Side-chain swaps in a minibinder against CutC

The target was the PF03932 family protein CutC, from Bacillales.

Target sequence: MSKVEIIVLNEEDAKTAEAYGADRLELVSAMTEGGLTPSYGIIKTVVQSVKIPVMVMVRPHSFSFVYRNDEWVAIREDIKIMKELGAAGIVFGAINNQQKVDFDMLSMVLEEAKGLSVTFHRAIDETNSLEAYQSLCHSSYKVDRILTSGGKPAAHEGLDILKRMIEESQKSANSPTIMPGSGLSANNIEYIHDQLHAAEYHFGSAVRIDGDFSNRINGVEIEKVRKKLVNRY

Starting binder sequence: GLRKLTKQEKKEYRELFKKIKKLFKPEEEKYGVKLELKEDKKGHLLIIITFKNGSSYMYLVSDLVEDFKDPFEINKHLVTMTVGSLI

In silico complex, binder last:
Amino acid sequence: MSKVEIIVLNEEDAKTAEAYGADRLELVSAMTEGGLTPSYGIIKTVVQSVKIPVMVMVRPHSFSFVYRNDEWVAIREDIKIMKELGAAGIVFGAINNQQKVDFDMLSMVLEEAKGLSVTFHRAIDETNSLEAYQSLCHSSYKVDRILTSGGKPAAHEGLDILKRMIEESQKSANSPTIMPGSGLSANNIEYIHDQLHAAEYHFGSAVRIDGDFSNRINGVEIEKVRKKLVNRY
Amino acid sequence: GLRKLTKQEKKEYRELFKKIKKLFKPEEEKYGVKLELKEDKKGHLLIIITFKNGSSYMYLVSDLVEDFKDPFEINKHLVTMTVGSLI
């Protein structure tokens, strides 16, 4: 069965998602900005509250995914703290002024994040996403997973690119796992999974009451998603 | 769920969509969104909500029918998810 990753904002979310069968959590704050680095206190309390892996967003601002060298210090210190607090991994993404993956910044992040799992996030969808994916596959700087909608606003719109990414990821055991995200719900995951057969899927607002991040997680939606993934090939 | 629909099921789901479309019309007008029914190559029926910016949500009709009692409850869900995405 494919793994289910759930976006969580706090301890209550984390406990609910674990109780209803999430396999991994992505912890973020400031969802009105698209997800930023959570505070020390939020990270500590969430990581301590569950047994499943917690991935933590490393994103100091929402102005751009292009980072200056002087922004590295804050990124490094956040990763160091997340490691000390027992995060299972981090979520990060950086592009350069040519809208390609920023391997200079990524290499520094990966060095600091040794011992942690790393997800490259939807910054890839602001690039030529297939080209960027291929550069990550052929790079010596390996991430564990890529969260992507195939370069489209929602995963169901990017199915052709997602299929190609998944096919290419199977050419080498060291290739990042493709994790489709954006717009996934209990009412489309069965269809999307039939098309993609991805190893992992990422869910955000669709598992919340009324589809709104300001509301609590509706654990029944997580159960529905899991049920539809258990009996599929 | 995801299965091959019979001719009778497709007819019933198309009639269900007509009811949902009528119920959803105020939201189409208020928010400038478009509710459509599409059939894929395998005969699955999909509801697509397209927003002004060109992005869309997609729902498998058979999943909606399994999860909700009637067209009023389906429409309530679609309206709620549409409004939630606009905040």

All structures and effects on binding described here were computed rather than measured.

The first trial made the binder swap S56->L, and the resulting complex was predicted to be far weaker than that of the starting design, which stayed the running best. On strand 3, the serine had hydrogen bonded to target H156 and E157 through both side chain and backbone. Leucine kept only the backbone bond to H156, suggesting that a small hydroxyl suited this polar spot much better than a branched hydrocarbon.

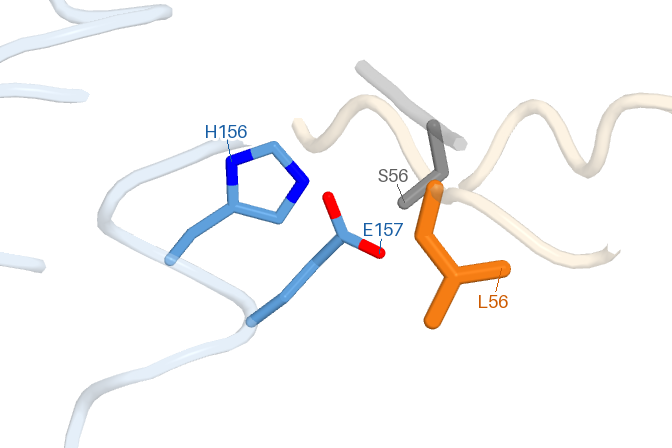
The binder swap S56->L beside target H156 and E157, with the old side chain gray, the new one orange and target residues blue. Throughout, dashed lines are the polar contacts of just the one model drawn; only those that persist from model to model count as bonds in the text.

The binder bearing L2->K was modelled as engaging the target far less tightly than the running best did. This loop leucine had rested against target E190, Y191 and D194, with a backbone hydrogen bond to E190. Lysine might look a natural partner for those acids, but the variant could not be placed reliably, so the leucine's nonpolar packing probably mattered more than charge pairing.

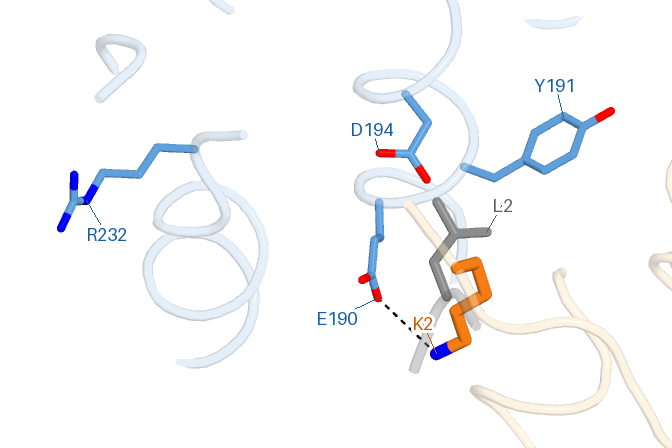
The binder swap L2->K with target E190, Y191, D194 and R232.

Made together, L46->F and F68->H seemed to leave predicted affinity far lower. On strand 2, binder L46 had packed against target Y191, which the phenylalanine only grazed. Binder position 68 lost its faint touch on target N187, and binder M58 came away from target I192. The larger ring at 46 may have disturbed the local packing, although neither swap was tested alone.

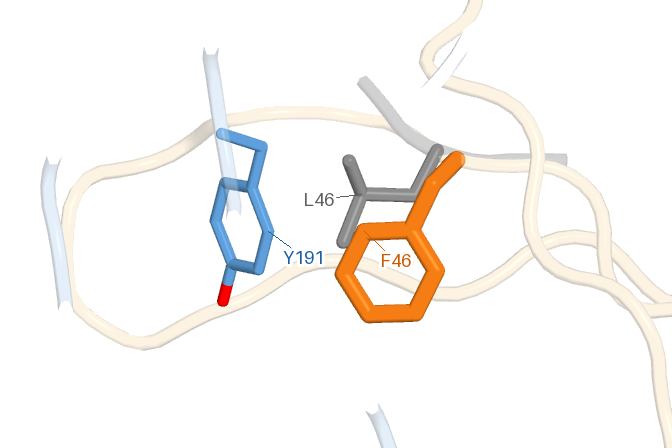
The binder swap L46->F beside target Y191.

The complex between the target and the D40->N variant was predicted to hold about as tightly as the running best, and the swap was not kept. The strand 1 aspartate's hydrogen bond to target Y191 gave way to a marginal contact, and binder H44 left that ring too. Meanwhile the backbone bond from binder L2 moved from target E190 to D194. The aspartate's bond was apparently dispensable.

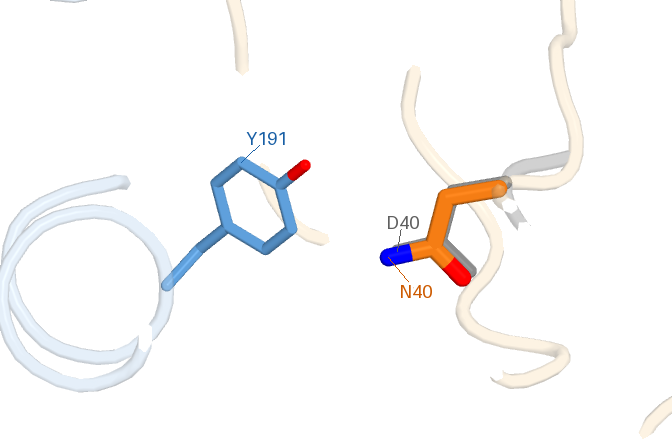
The binder swap D40->N beside target Y191.

With S56->D and L64->S, the binder was expected to engage the target less tightly than the running best. The aspartate still lay against target H156 and E157, but lacked the serine's side-chain hydrogen bonds and brought a negative charge close to E157. On helix 2, binder position 64 stopped packing against target N187. Other contacts shifted, with binder Y57 gaining a hydrogen bond to target S185 and binder D67 losing its bond to N187. Repulsion was a plausible cause, though either swap could have contributed.

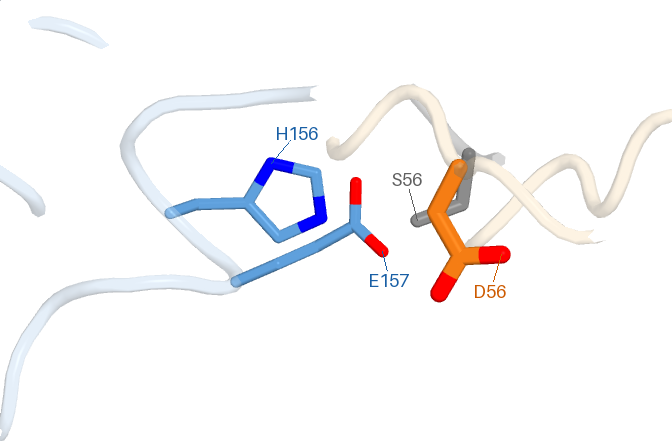
The binder swap S56->D with target H156 and E157.

Y59->F appeared to leave computed affinity about where it was, and the tyrosine was retained. Either ring on strand 3 packed against target N187, so the hydroxyl seemed to add little. Binder M81 lost its contact with target G211 at no evident cost.

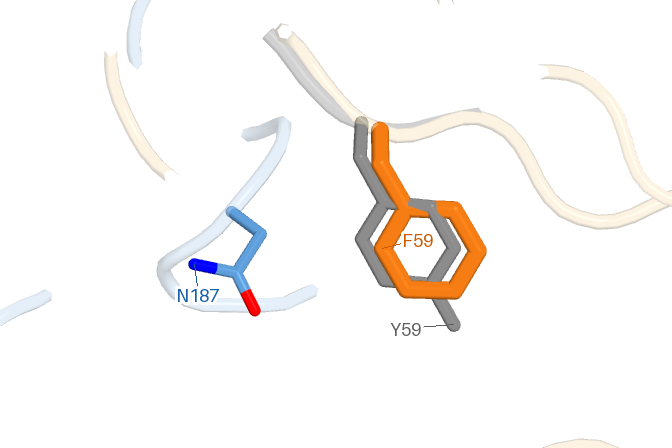
The binder swap Y59->F beside target N187.

For M58->W, the modelled complex was far less tight than the running best. From strand 3, the methionine had nestled among target H156, N188, Y191 and I192, its backbone hydrogen bonded to N188. Tryptophan yielded no trustworthy bound arrangement, perhaps because a rigid indole could not fit where a flexible chain had.

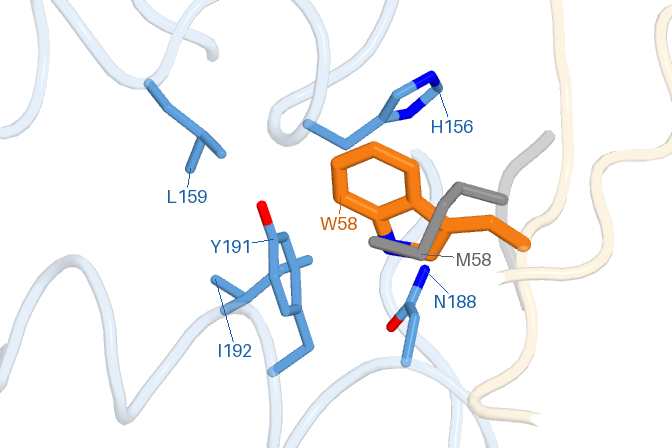
The binder swap M58->W among target H156, L159, N188, Y191 and I192.

The binder carrying Y57->N was predicted to engage the target more tightly than the running best, and took its place. Tyrosine and asparagine alike only brushed target H156 from strand 3, so the contacts did not explain the gain. N57 was carried forward.

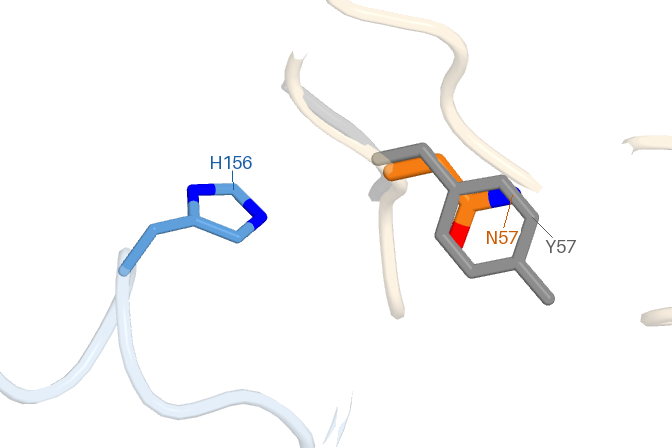
The binder swap Y57->N beside target H156.

On that background, L64->F seemed to lower predicted affinity. Both side chains leaned on target N187 from helix 2, and binder D63 even gained packing against target K228. Nothing in these contacts accounted for the decline.

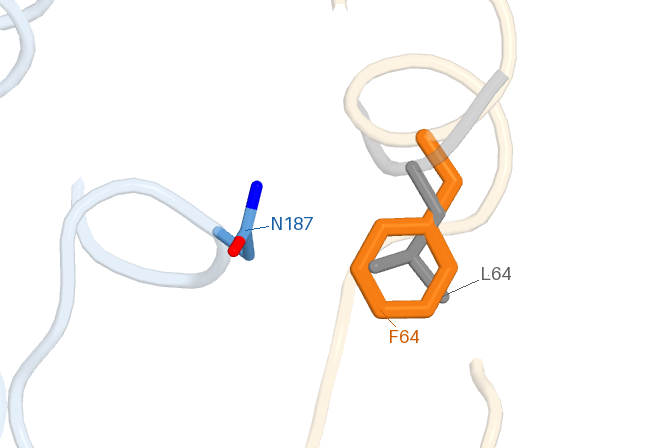
The binder swap L64->F beside target N187.

The complex with the L2->H variant was computed to be far weaker than the running best. Histidine stayed against target E190 and D194 but lost the leucine's contact with target Y191. This suggested that nonpolar packing on that ring was an important job of the binder's N-terminal loop.

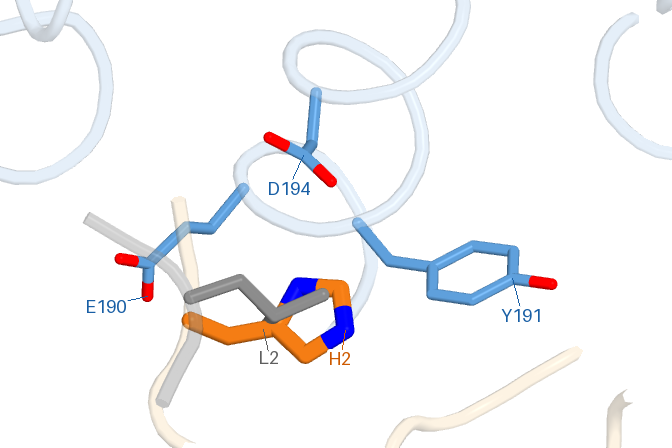
The binder swap L2->H with target E190, Y191 and D194.

Bearing L2->Y instead, the binder was predicted to grip the target less tightly than the running best did. Tyrosine preserved the packing against target E190, Y191 and D194, adding a hydrogen bond to D194 and a backbone bond to E190. Keeping Y191 may explain why it cost less than histidine or lysine, but the extra bonds did not make it a match for leucine.

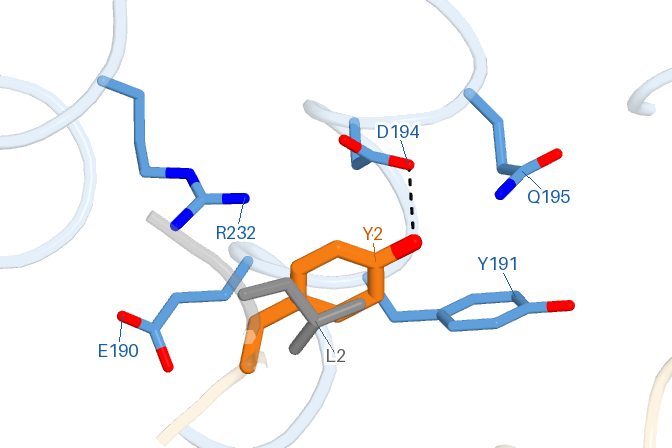
The binder swap L2->Y with target E190, Y191, D194, Q195 and R232.

M58->T appeared to leave modelled affinity far lower. No dependable placement emerged for this variant, whose short, branched threonine presumably could not span target H156, N188, Y191 and I192 as methionine had. Taken with the tryptophan result, this pointed to a site needing both reach and flexibility.

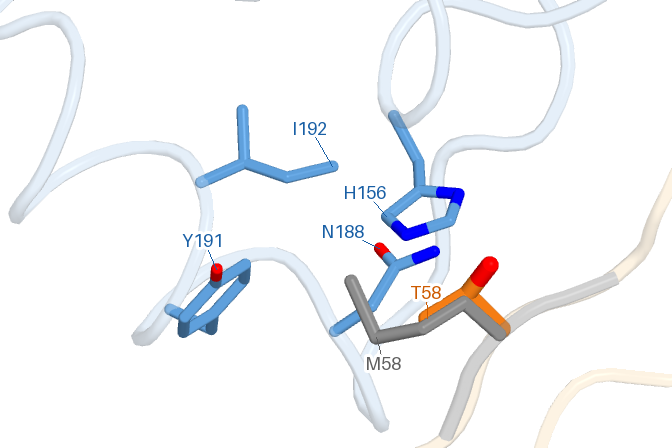
The binder swap M58->T among target H156, N188, Y191 and I192.

The L60->F variant formed a complex predicted to be far less tight than the running best. Binder L60, on strand 3, had made a backbone-to-backbone hydrogen bond with target N187, and with phenylalanine the binding mode became uncertain. Phenylalanine has the same backbone groups, so its bulk may have prevented the close approach that bond requires.

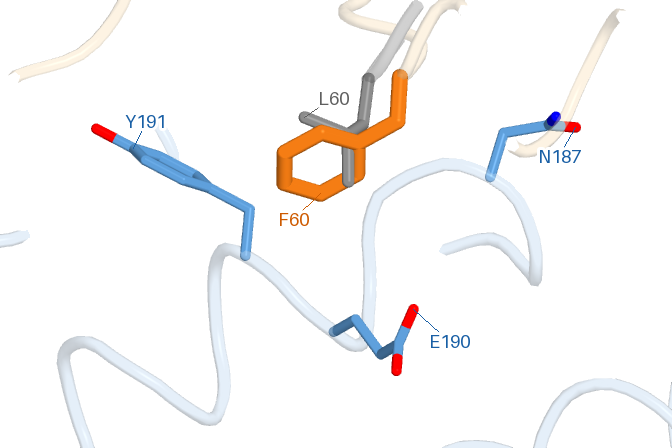
The binder swap L60->F with target N187, E190 and Y191.

The binder bearing both G84->A and I87->Q was modelled as engaging the target far more tightly, and became the running best. On helix 3, glycine had only skimmed target D210 and G211, whereas alanine settled against G211. Binder position 87 remained at the fringe of target D212. Elsewhere, binder L2 gained a backbone bond to target D194, and binder D63 and D67 gained packing against target K228 and K224, respectively. Alanine's methyl could have filled a gap and steadied the helix, but the swaps were not separated, and both were carried forward.

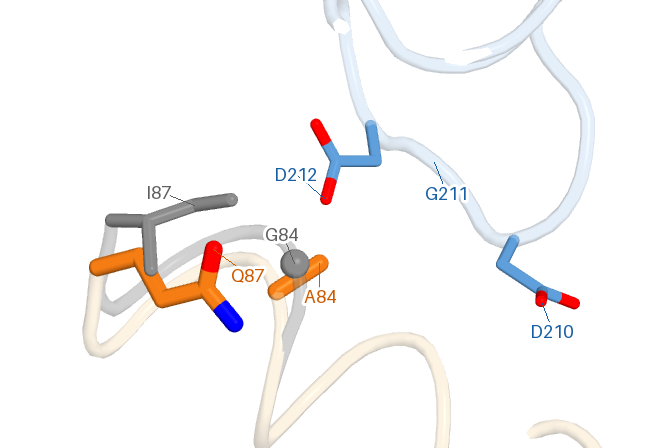
The binder swaps G84->A and I87->Q with target D210, G211 and D212.

Combining N57->H and Y59->Q seemed to reduce predicted affinity. Histidine, like asparagine, scarcely reached target H156, while glutamine packed against target N187, which the tyrosine by then only brushed. However, the backbone bonds from binder L2 to target D194 and from binder S56 to H156 disappeared, as did the packing of binder D63 on target K228. Those losses may have outweighed the local gain, with neither swap singled out.

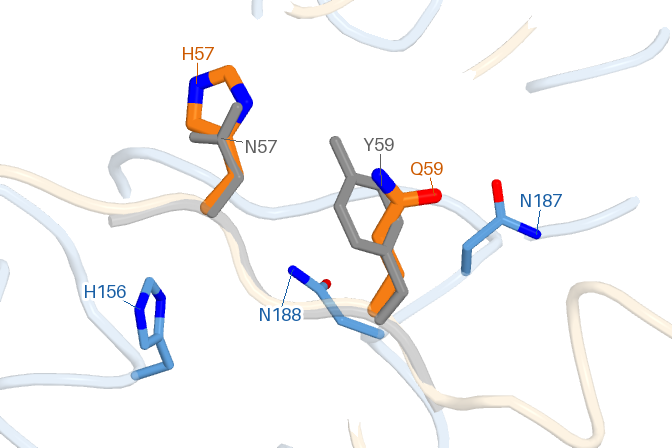
The binder swaps Y59->Q and N57->H with target H156, N187 and N188.

With D67->L and M81->F, the complex was expected to hold less tightly than the running best. On helix 2, the aspartate had hydrogen bonded to target N187 and formed salt bridges with target K224 and K228, whereas leucine merely packed against K224. Binder D63 also lost its packing on K228. Binder F81 lay against target D210 and G211 just as methionine had, so the lost polar contacts offered a reasonable explanation, though the paired swaps left that unproven.

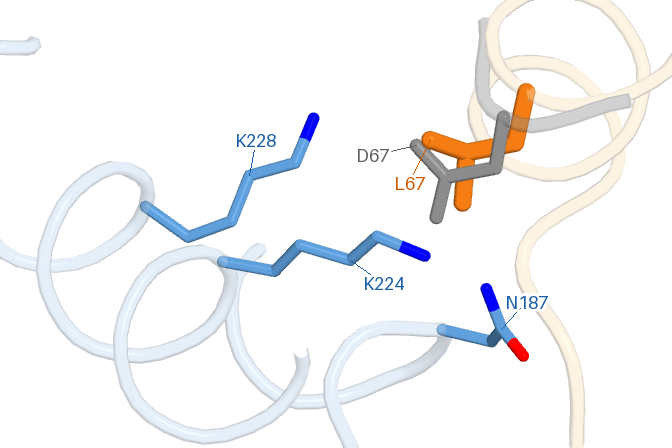
The binder swap D67->L with target N187, K224 and K228.

The binder bearing D63->S was predicted to engage the target more tightly than the running best did, and the swap was kept. This helix 2 aspartate had formed a salt bridge with target K228, but also sat near the like charge of target E190. Serine still packed against target N187 and hydrogen bonded to it, to K228 and to the backbone of target A186. A small neutral hydroxyl probably relieved the repulsion while satisfying the surrounding polar groups.

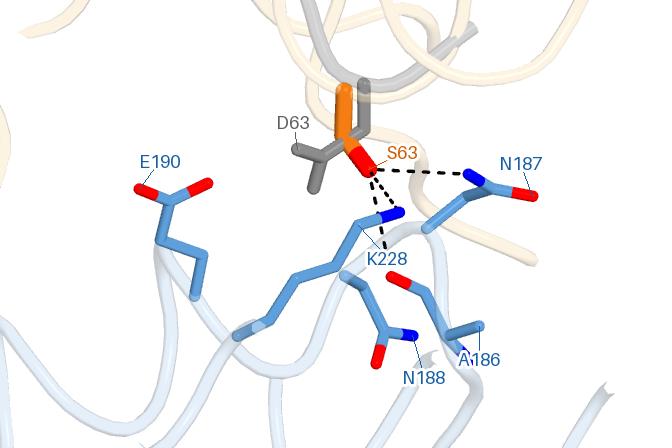
The binder swap D63->S with target A186, N187, N188, E190 and K228.

The best design overall thus combined Y57->N, D63->S, G84->A and I87->Q. Its interface was modelled with confidence, and its predicted binding ranked far above that of the start.

Final binder sequence: GLRKLTKQEKKEYRELFKKIKKLFKPEEEKYGVKLELKEDKKGHLLIIITFKNGSSNMYLVSSLVEDFKDPFEINKHLVTMTVASLQ

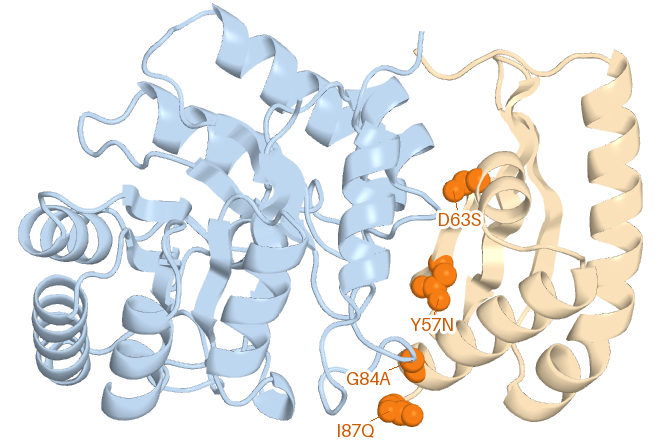
The whole final complex, with the target pale blue, the binder pale orange and side chains that differ from the start as orange spheres.

Across the series, the predictions favored nonpolar, non-aromatic side chains around target Y191: leucine at binder positions 2 and 60, probably also at 46, and a flexible methionine at 58. Beside that patch they favored small hydrogen-bonding residues, with binder S56 facing target H156 and E157, and binder S63 facing target A186, N187 and K228. Paired swaps gave less direct support for an acid at binder 67, near target K224 and K228, and for alanine at binder 84, against target G211, together with glutamine at binder 87. Asparagine was preferred to tyrosine at binder 57 for no visible reason, while binder 40 and 59 tolerated conservative swaps. The predictions argued against aromatic rings at binder 2, 58, 60 and 64, lysine at 2, threonine at 58, leucine at 56, and acids at 56 or 63, where they would sit beside the target's glutamates.